# Mutating a nanobody against a bacterial DUF1573 domain-containing protein

Target sequence: MKTLLTIVLAALLAAPIQFDKTVHDFGEISTKAGKQTCTFTVTNDSDEDLSIFAVVPSCGCTDVVWPRETIAPGKTGKITATYSNDEGVGTFDKTLTVYTSAQKKPIILHLKGSVTKNAK

Starting nanobody: EVQLVESGGGLVQTGDSLRLSCAASGSTSRVYEMAWFRQAPGKQRELVARVNMNHSPYYADFAKVRFTISRDTAKQTVYLQMSSLRPEDTAVYYCAVFSEHDAYWGQGTQVTVSS

Computed backbone of the complex, before any changes:
Amino acid sequence: MKTLLTIVLAALLAAPIQFDKTVHDFGEISTKAGKQTCTFTVTNDSDEDLSIFAVVPSCGCTDVVWPRETIAPGKTGKITATYSNDEGVGTFDKTLTVYTSAQKKPIILHLKGSVTKNAK
Amino acid sequence: EVQLVESGGGLVQTGDSLRLSCAASGSTSRVYEMAWFRQAPGKQRELVARVNMNHSPYYADFAKVRFTISRDTAKQTVYLQMSSLRPEDTAVYYCAVFSEHDAYWGQGTQVTVSS
């Protein structure tokens, strides 16, 4: 039942591509926890092959990997981002600007979190 | 705002080499990528190679052995050295710059490789 509703809802959006999420929140992390990695999954909802031309992070503190091959209609790709966690205590909101063949306007993804010395 | 001008394309024979140049004018953000793409008639635009400030160059599988991307940051110029050219390399080659805020594409330079 929820699966059928999900399929119908996706078709009603009529967007050429869909992300599983556009914000990843790491929550509270320790200064000693090291690098933090997350994945954004993109689905090609169009009838043409999808290329990801580039993913540009807002700073060098974020490393990013994305598929270089085209993504066929109905298939998915993964954008993997790693936050360095070497900026010290505080909140962060890092962006990824995703350029694709599917649309002129880029998609903005976010990596958020709060770094503390005592991650309780 | 950035303008990109490609040069160095032309008609060559199988086995020849070409060096493509892309000169950028204007300013970009500190974090950006420069890349070469190509588009053959009736095909989608595909990545050839990319380079940024912080990472080793990246190449498509067909380009790994035969092509080299390089940049001169002081001149805001990216190069594509193409060796051992084949007819399947025939395409319009586009320079691109991707920044945090915008993407810029050149007009393209034609490369034609005859047998």

The site spans target strands carrying F53, A54, T97 and Y99, and loops carrying D49, W66 and R68. The binder's CDR3 lies against the strands, its CDR2 meets the W66 loop, and its framework reaches both regions.

Every structure and every effect on binding here is computed, not measured. Numbering runs sequentially along each chain rather than by an antibody scheme. All mutations are in the binder, and each mutant is built on the running best, initially the starting nanobody.

## 1. N52R and S99T

N52, in CDR2, has no lasting target contact, while S99, in CDR3, makes a backbone hydrogen bond to target Y99. The mutant is a better predicted binder and becomes the running best.

R52 hydrogen-bonds to the target's V64 backbone and rests on W66, despite the like charge of R68 nearby. T99 keeps the backbone bond, and binder Y58 loses a hydrogen bond to target R68. Arginine's reach may explain the gain, but the two mutations are not separated.

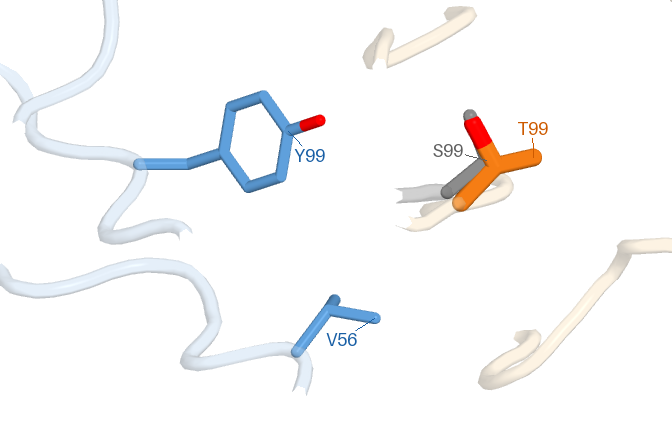
S99T near target V56 and Y99, with the old side chain gray, the new one orange and target residues blue. Dashes in these pictures mark polar contacts in a single prediction; some don't hold up in repeat predictions, and the text doesn't count them.

## 2. Y58F

Y58, in CDR2, lies against target R68. Removing its hydroxyl is predicted to be harmless but brings no gain, so the running best stays. F58 makes the same contact, suggesting that the hydroxyl adds little.

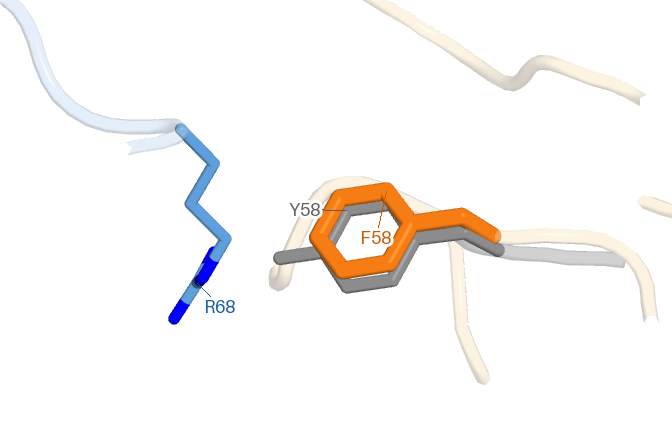
Y58F beside target R68.

## 3. F98P

F98, in CDR3, nestles among target F53, A54 and Y99. Proline is expected to reduce affinity sharply and is not kept. The model cannot place this mutant reliably. Proline removes the aromatic ring and restricts the backbone, and either change could unseat CDR3.

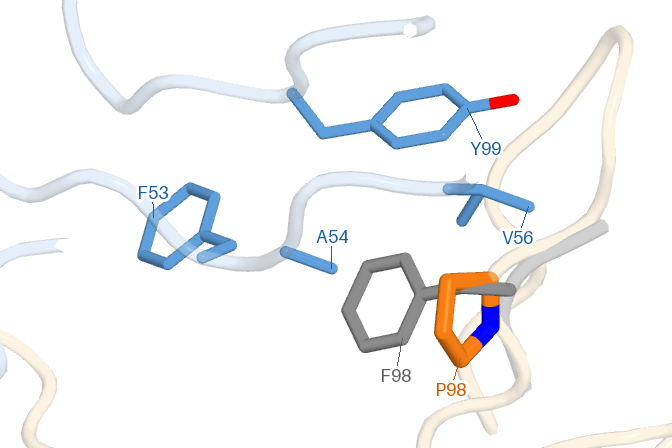
F98P laid onto the earlier pose, with target F53, A54, V56 and Y99.

## 4. E33L

E33, in CDR1, only grazes target F53, A54 and W66. Leucine is predicted to boost binding and joins the running best. L33 settles against target W66. This largely nonpolar patch probably suits a hydrocarbon side chain better than a carboxylate, which is costly to withdraw from water.

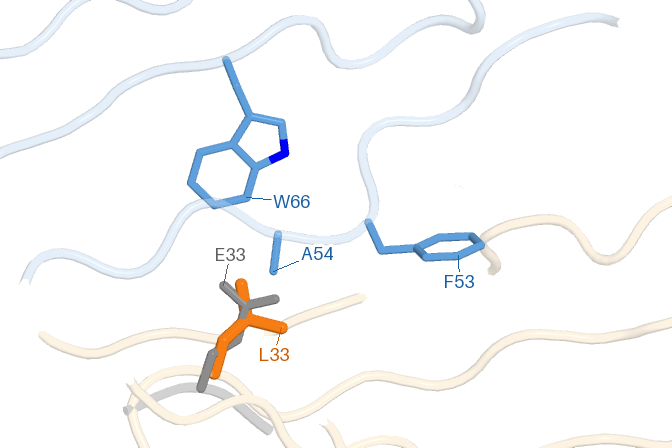
E33L facing target F53, A54 and W66.

## 5. Y32D

Y32, in CDR1, covers target V56 and P57. With aspartate there, the nanobody is far less likely to bind, by the model, and Y32 stays.

D32 finds no stable partner, the pose shifts, and binder R52 loses its hold on target V64 and W66. The ring seems both to cover nonpolar surface and to steady the binder's orientation.

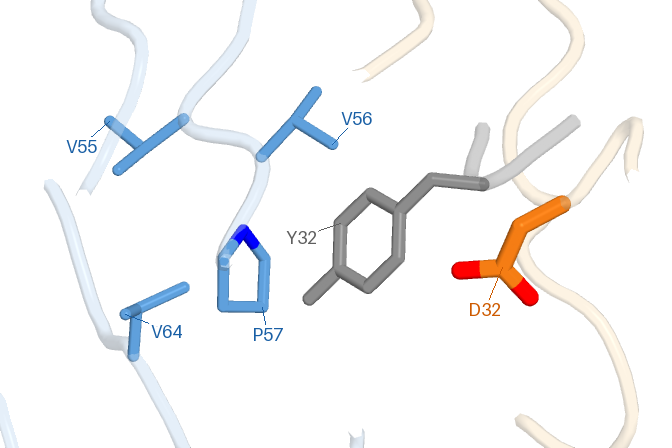
Y32D with target V55, V56, P57 and V64.

## 6. L33T and A103S

L33 leans on target W66, and A103, in CDR3, on target Y99. The pair is predicted to be very harmful and is dropped. T33 merely brushes target V56, while S103 still meets target Y99. Losing the tryptophan contact is a plausible cause, though a polar serine may also cost something.

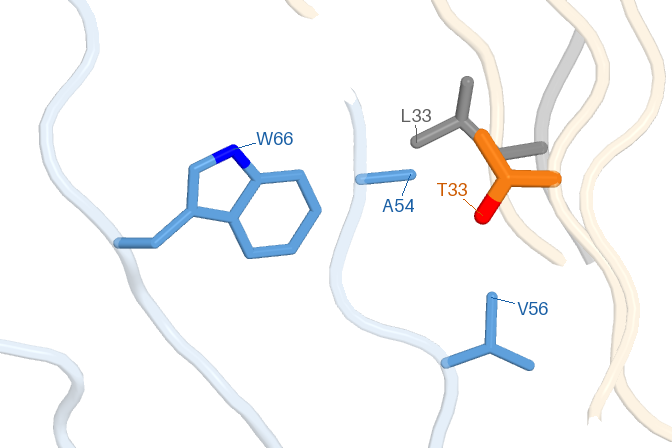
L33T near target A54, V56 and W66.

## 7. T99S and D102L

T99 and D102, both in CDR3, form backbone hydrogen bonds to target Y99. This mutant is a poorer predicted binder and is set aside. Both bonds survive, so the contacts do not explain the decline, and neither mutation can be singled out.

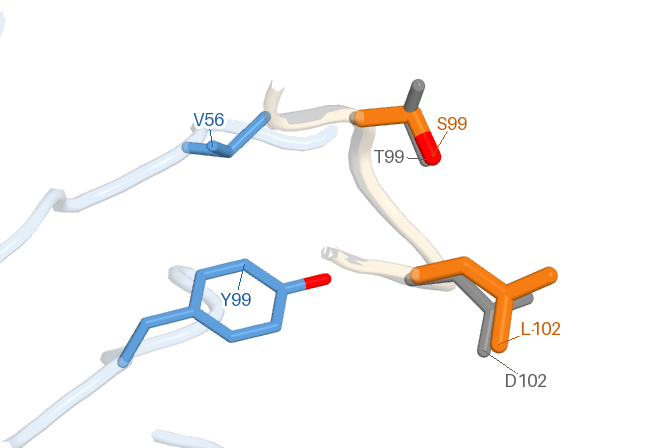
T99S and D102L with target V56 and Y99.

## 8. T99V

T99, bonded through its backbone to target Y99, has its hydroxyl replaced by a methyl. The swap is predicted to diminish binding greatly, so threonine remains.

V99 keeps that bond, but binder E100 loses its backbone bond to target T97, and binder H101 gains one to target Y99. Since valine and threonine are so similar in shape, the hydroxyl probably helps align CDR3 along the target strand.

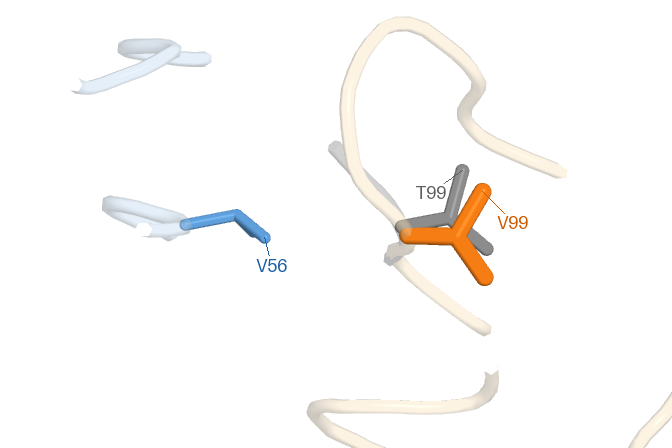
T99V next to target V56.

## 9. F98I

Isoleucine replaces the F98 ring that contacts target F53, A54 and Y99. The result is a much poorer predicted binder and is discarded. No dependable pose emerges. Hydrophobicity alone appears insufficient here, and the broad, flat ring may be what fits.

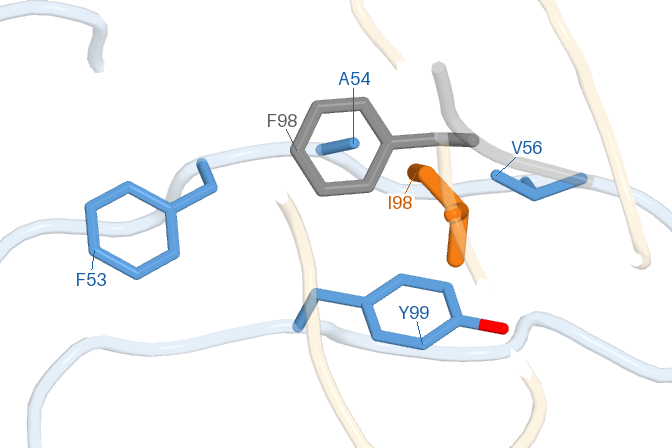
F98I among target F53, A54, V56 and Y99.

## 10. H55Y

H55, in CDR2, hydrogen-bonds to target D63. Predicted binding is about the same with tyrosine, and the running best keeps histidine. Y55 bonds to the same aspartate, suggesting that either donor can serve.

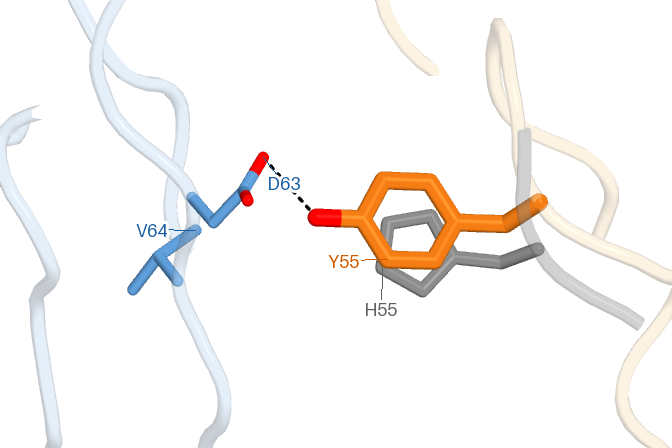
H55Y near target D63 and V64.

## 11. A103M

The methyl of A103 sits against target Y99. Methionine is expected to reduce affinity substantially and is not adopted. M103 touches target F53 as well as Y99, so lost contact is not the explanation. The longer side chain may crowd a spot where CDR3 needs to lie close.

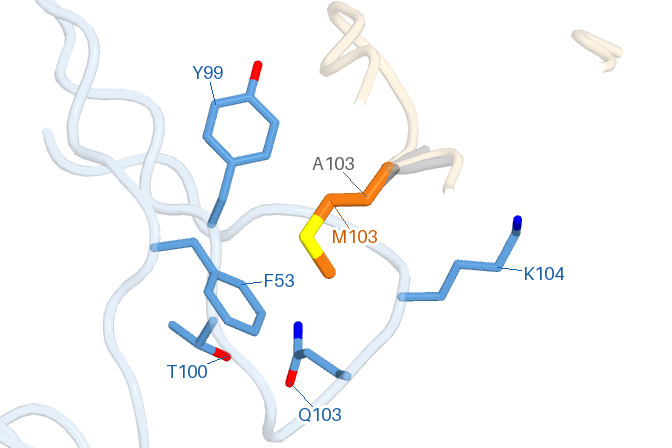
A103M, with the old binder laid onto the new pose, near target F53, Y99, T100, Q103 and K104.

## 12. H55I and E100R

H55 bonds to target D63, while E100, in CDR3, touches target S58 and makes a backbone bond to target T97. By the model, this mutant is much less likely to bind, and neither mutation is kept.

I55 loses steady contact with the target. R100 preserves the glutamate's contacts and adds a hydrogen bond to the target's S58 backbone. Leaving target D63 without its partner may be the cost, but arginine's bulk or charge could contribute.

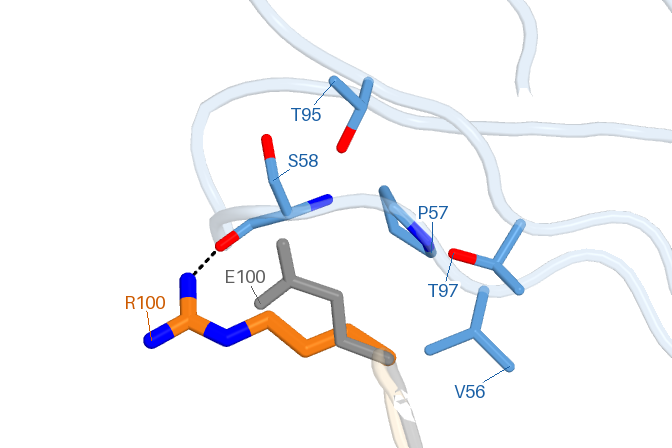
E100R with target V56, P57, S58, T95 and T97.

## 13. E100A

This mutation trims E100, which meets target S58 and T97, to a methyl. Expected affinity hardly moves, and the running best stands.

A100 gives up target S58 but keeps the backbone bond to target T97, apparently the more important interaction. Simply losing glutamate is therefore unlikely to explain mutant 12.

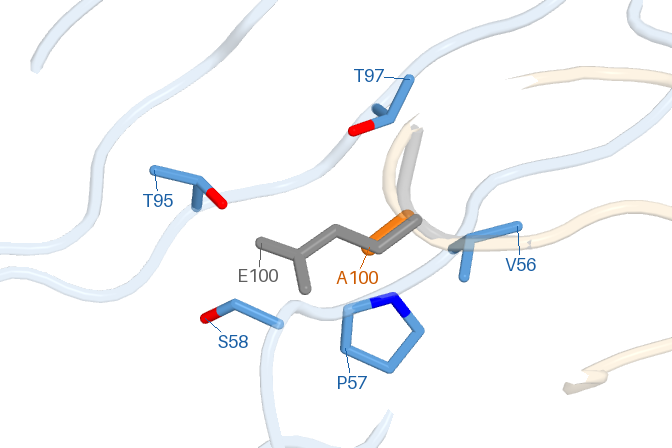
E100A with target V56, P57, S58, T95 and T97.

## 14. R52D and T99I

R52 engages the target's V64 backbone and W66, and T99 bonds to target Y99. Together the mutations are predicted to diminish binding severely, and both are dropped.

D52 makes no lasting contact, and binder H55 releases target D63. I99 keeps its backbone bond, but as with valine, binder E100 loses target T97 while binder H101 bonds to target Y99. Both CDR2 and CDR3 seem disturbed, and their shares of the loss are unknown.

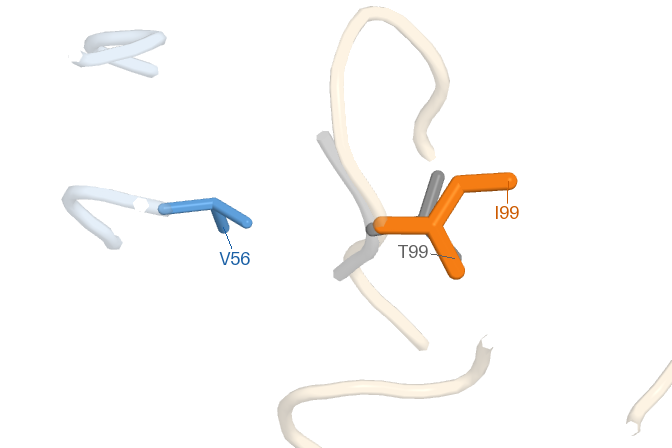
T99I next to target V56.

## 15. R52W

Here R52, bonded to the target's V64 backbone and lying on W66, changes alone. Tryptophan is predicted to be strongly harmful, so arginine stays.

W52 still contacts target W66 but lacks the hydrogen bond, and binder Y32 comes off target V56 and P57. The position seems to need arginine's slim stem and hydrogen-bonding tip more than bulk.

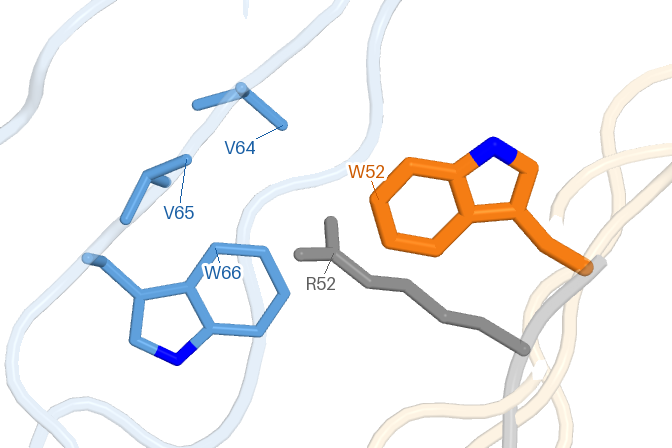
R52W beside target V64, V65 and W66.

## 16. Y58E

In the running best, Y58 lies against target R68 and hydrogen-bonds to its backbone. Glutamate is expected to enhance affinity and is carried forward.

E58 only skims target R68, but binder L33 gains contact with target A54, and binder Q44 with target D49 and S101. No salt bridge from E58 appears, so the benefit may come from longer-range attraction to the arginine or from a small settling of the interface.

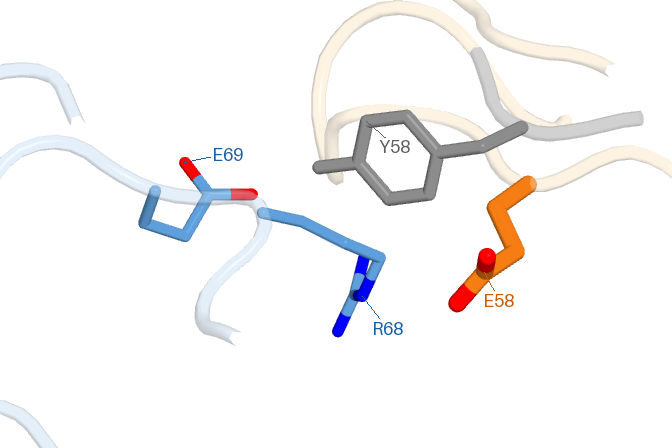
Y58E near target R68 and E69.

## 17. F98P

With E58 now in place, proline again replaces F98, which contacts target F53, A54 and Y99. The mutant is a far poorer predicted binder and is rejected. Once more it has no reliable placement, suggesting that the gain in CDR2 cannot make up for this change.

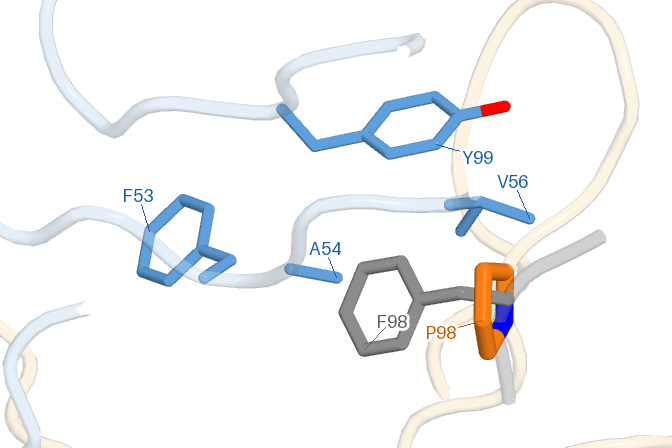
F98P overlaid on the earlier pose, with target F53, A54, V56 and Y99.

## 18. L33W and R52F

L33 contacts target A54 and W66, and R52 holds the target's V64 backbone and W66. The aromatic pair is expected to reduce affinity greatly and is not kept.

W33 touches target A54, V56 and W66 and bonds to the target's V55 backbone. F52 meets target P57, and binder V31 reaches target P57 and C59. Meanwhile binder Y32 leaves target V56 and P57, and binder Q44 no longer rests on target S101. Losing the R52 bond and the Y32 contacts echoes R52W and may outweigh the additions, although L33W is not tested alone.

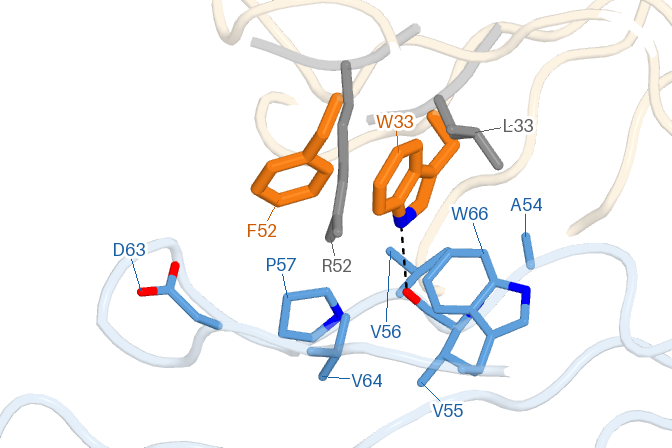
L33W and R52F with target A54, V55, V56, P57, D63, V64 and W66.

## The best design and what the target favors

Mutant 16 is the overall best, carrying E33L, N52R, Y58E and S99T. It is a far better predicted binder than the starting nanobody, and its interface is modelled with confidence.

Final sequence: EVQLVESGGGLVQTGDSLRLSCAASGSTSRVYLMAWFRQAPGKQRELVARVRMNHSPEYADFAKVRFTISRDTAKQTVYLQMSSLRPEDTAVYYCAVFTEHDAYWGQGTQVTVSS

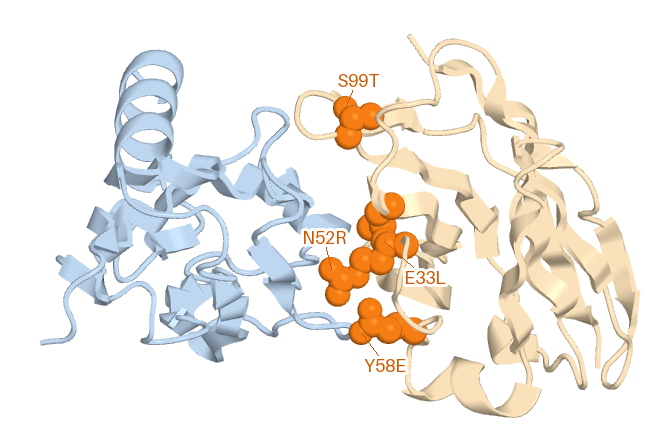
The whole final complex, with the target pale blue, the binder pale orange and the side chains that differ from the start as orange spheres.

The predictions favor a binder that covers target F53, A54 and Y99 with an aromatic ring at position 98 and a small side chain, alanine, at 103. CDR3 runs along target T97 and Y99 through backbone hydrogen bonds and does best with threonine at binder position 99, while the glutamate side chain at 100 appears dispensable.

Around target W66, the model prefers nonpolar leucine at binder position 33 and arginine at 52, which also reaches the target's V64 backbone. Binder Y32 covers target V56 and P57, and histidine or tyrosine at 55 supplies a donor for target D63. Near target R68, glutamate at 58 is favored over an aromatic ring.

The framework adds contacts that no mutant tests: binder F37, R45 and W105 meet target F53, binder Q44 bonds to target D49 and S101, and binder D61 forms a salt bridge with target R68.

In the binder, the predictions argue against proline or isoleucine at 98, a nonpolar replacement at 99, methionine at 103, aspartate at 32 and a bulky ring at 52. Extra contacts alone do not ensure a better predicted binder, especially when established ones are lost along the way.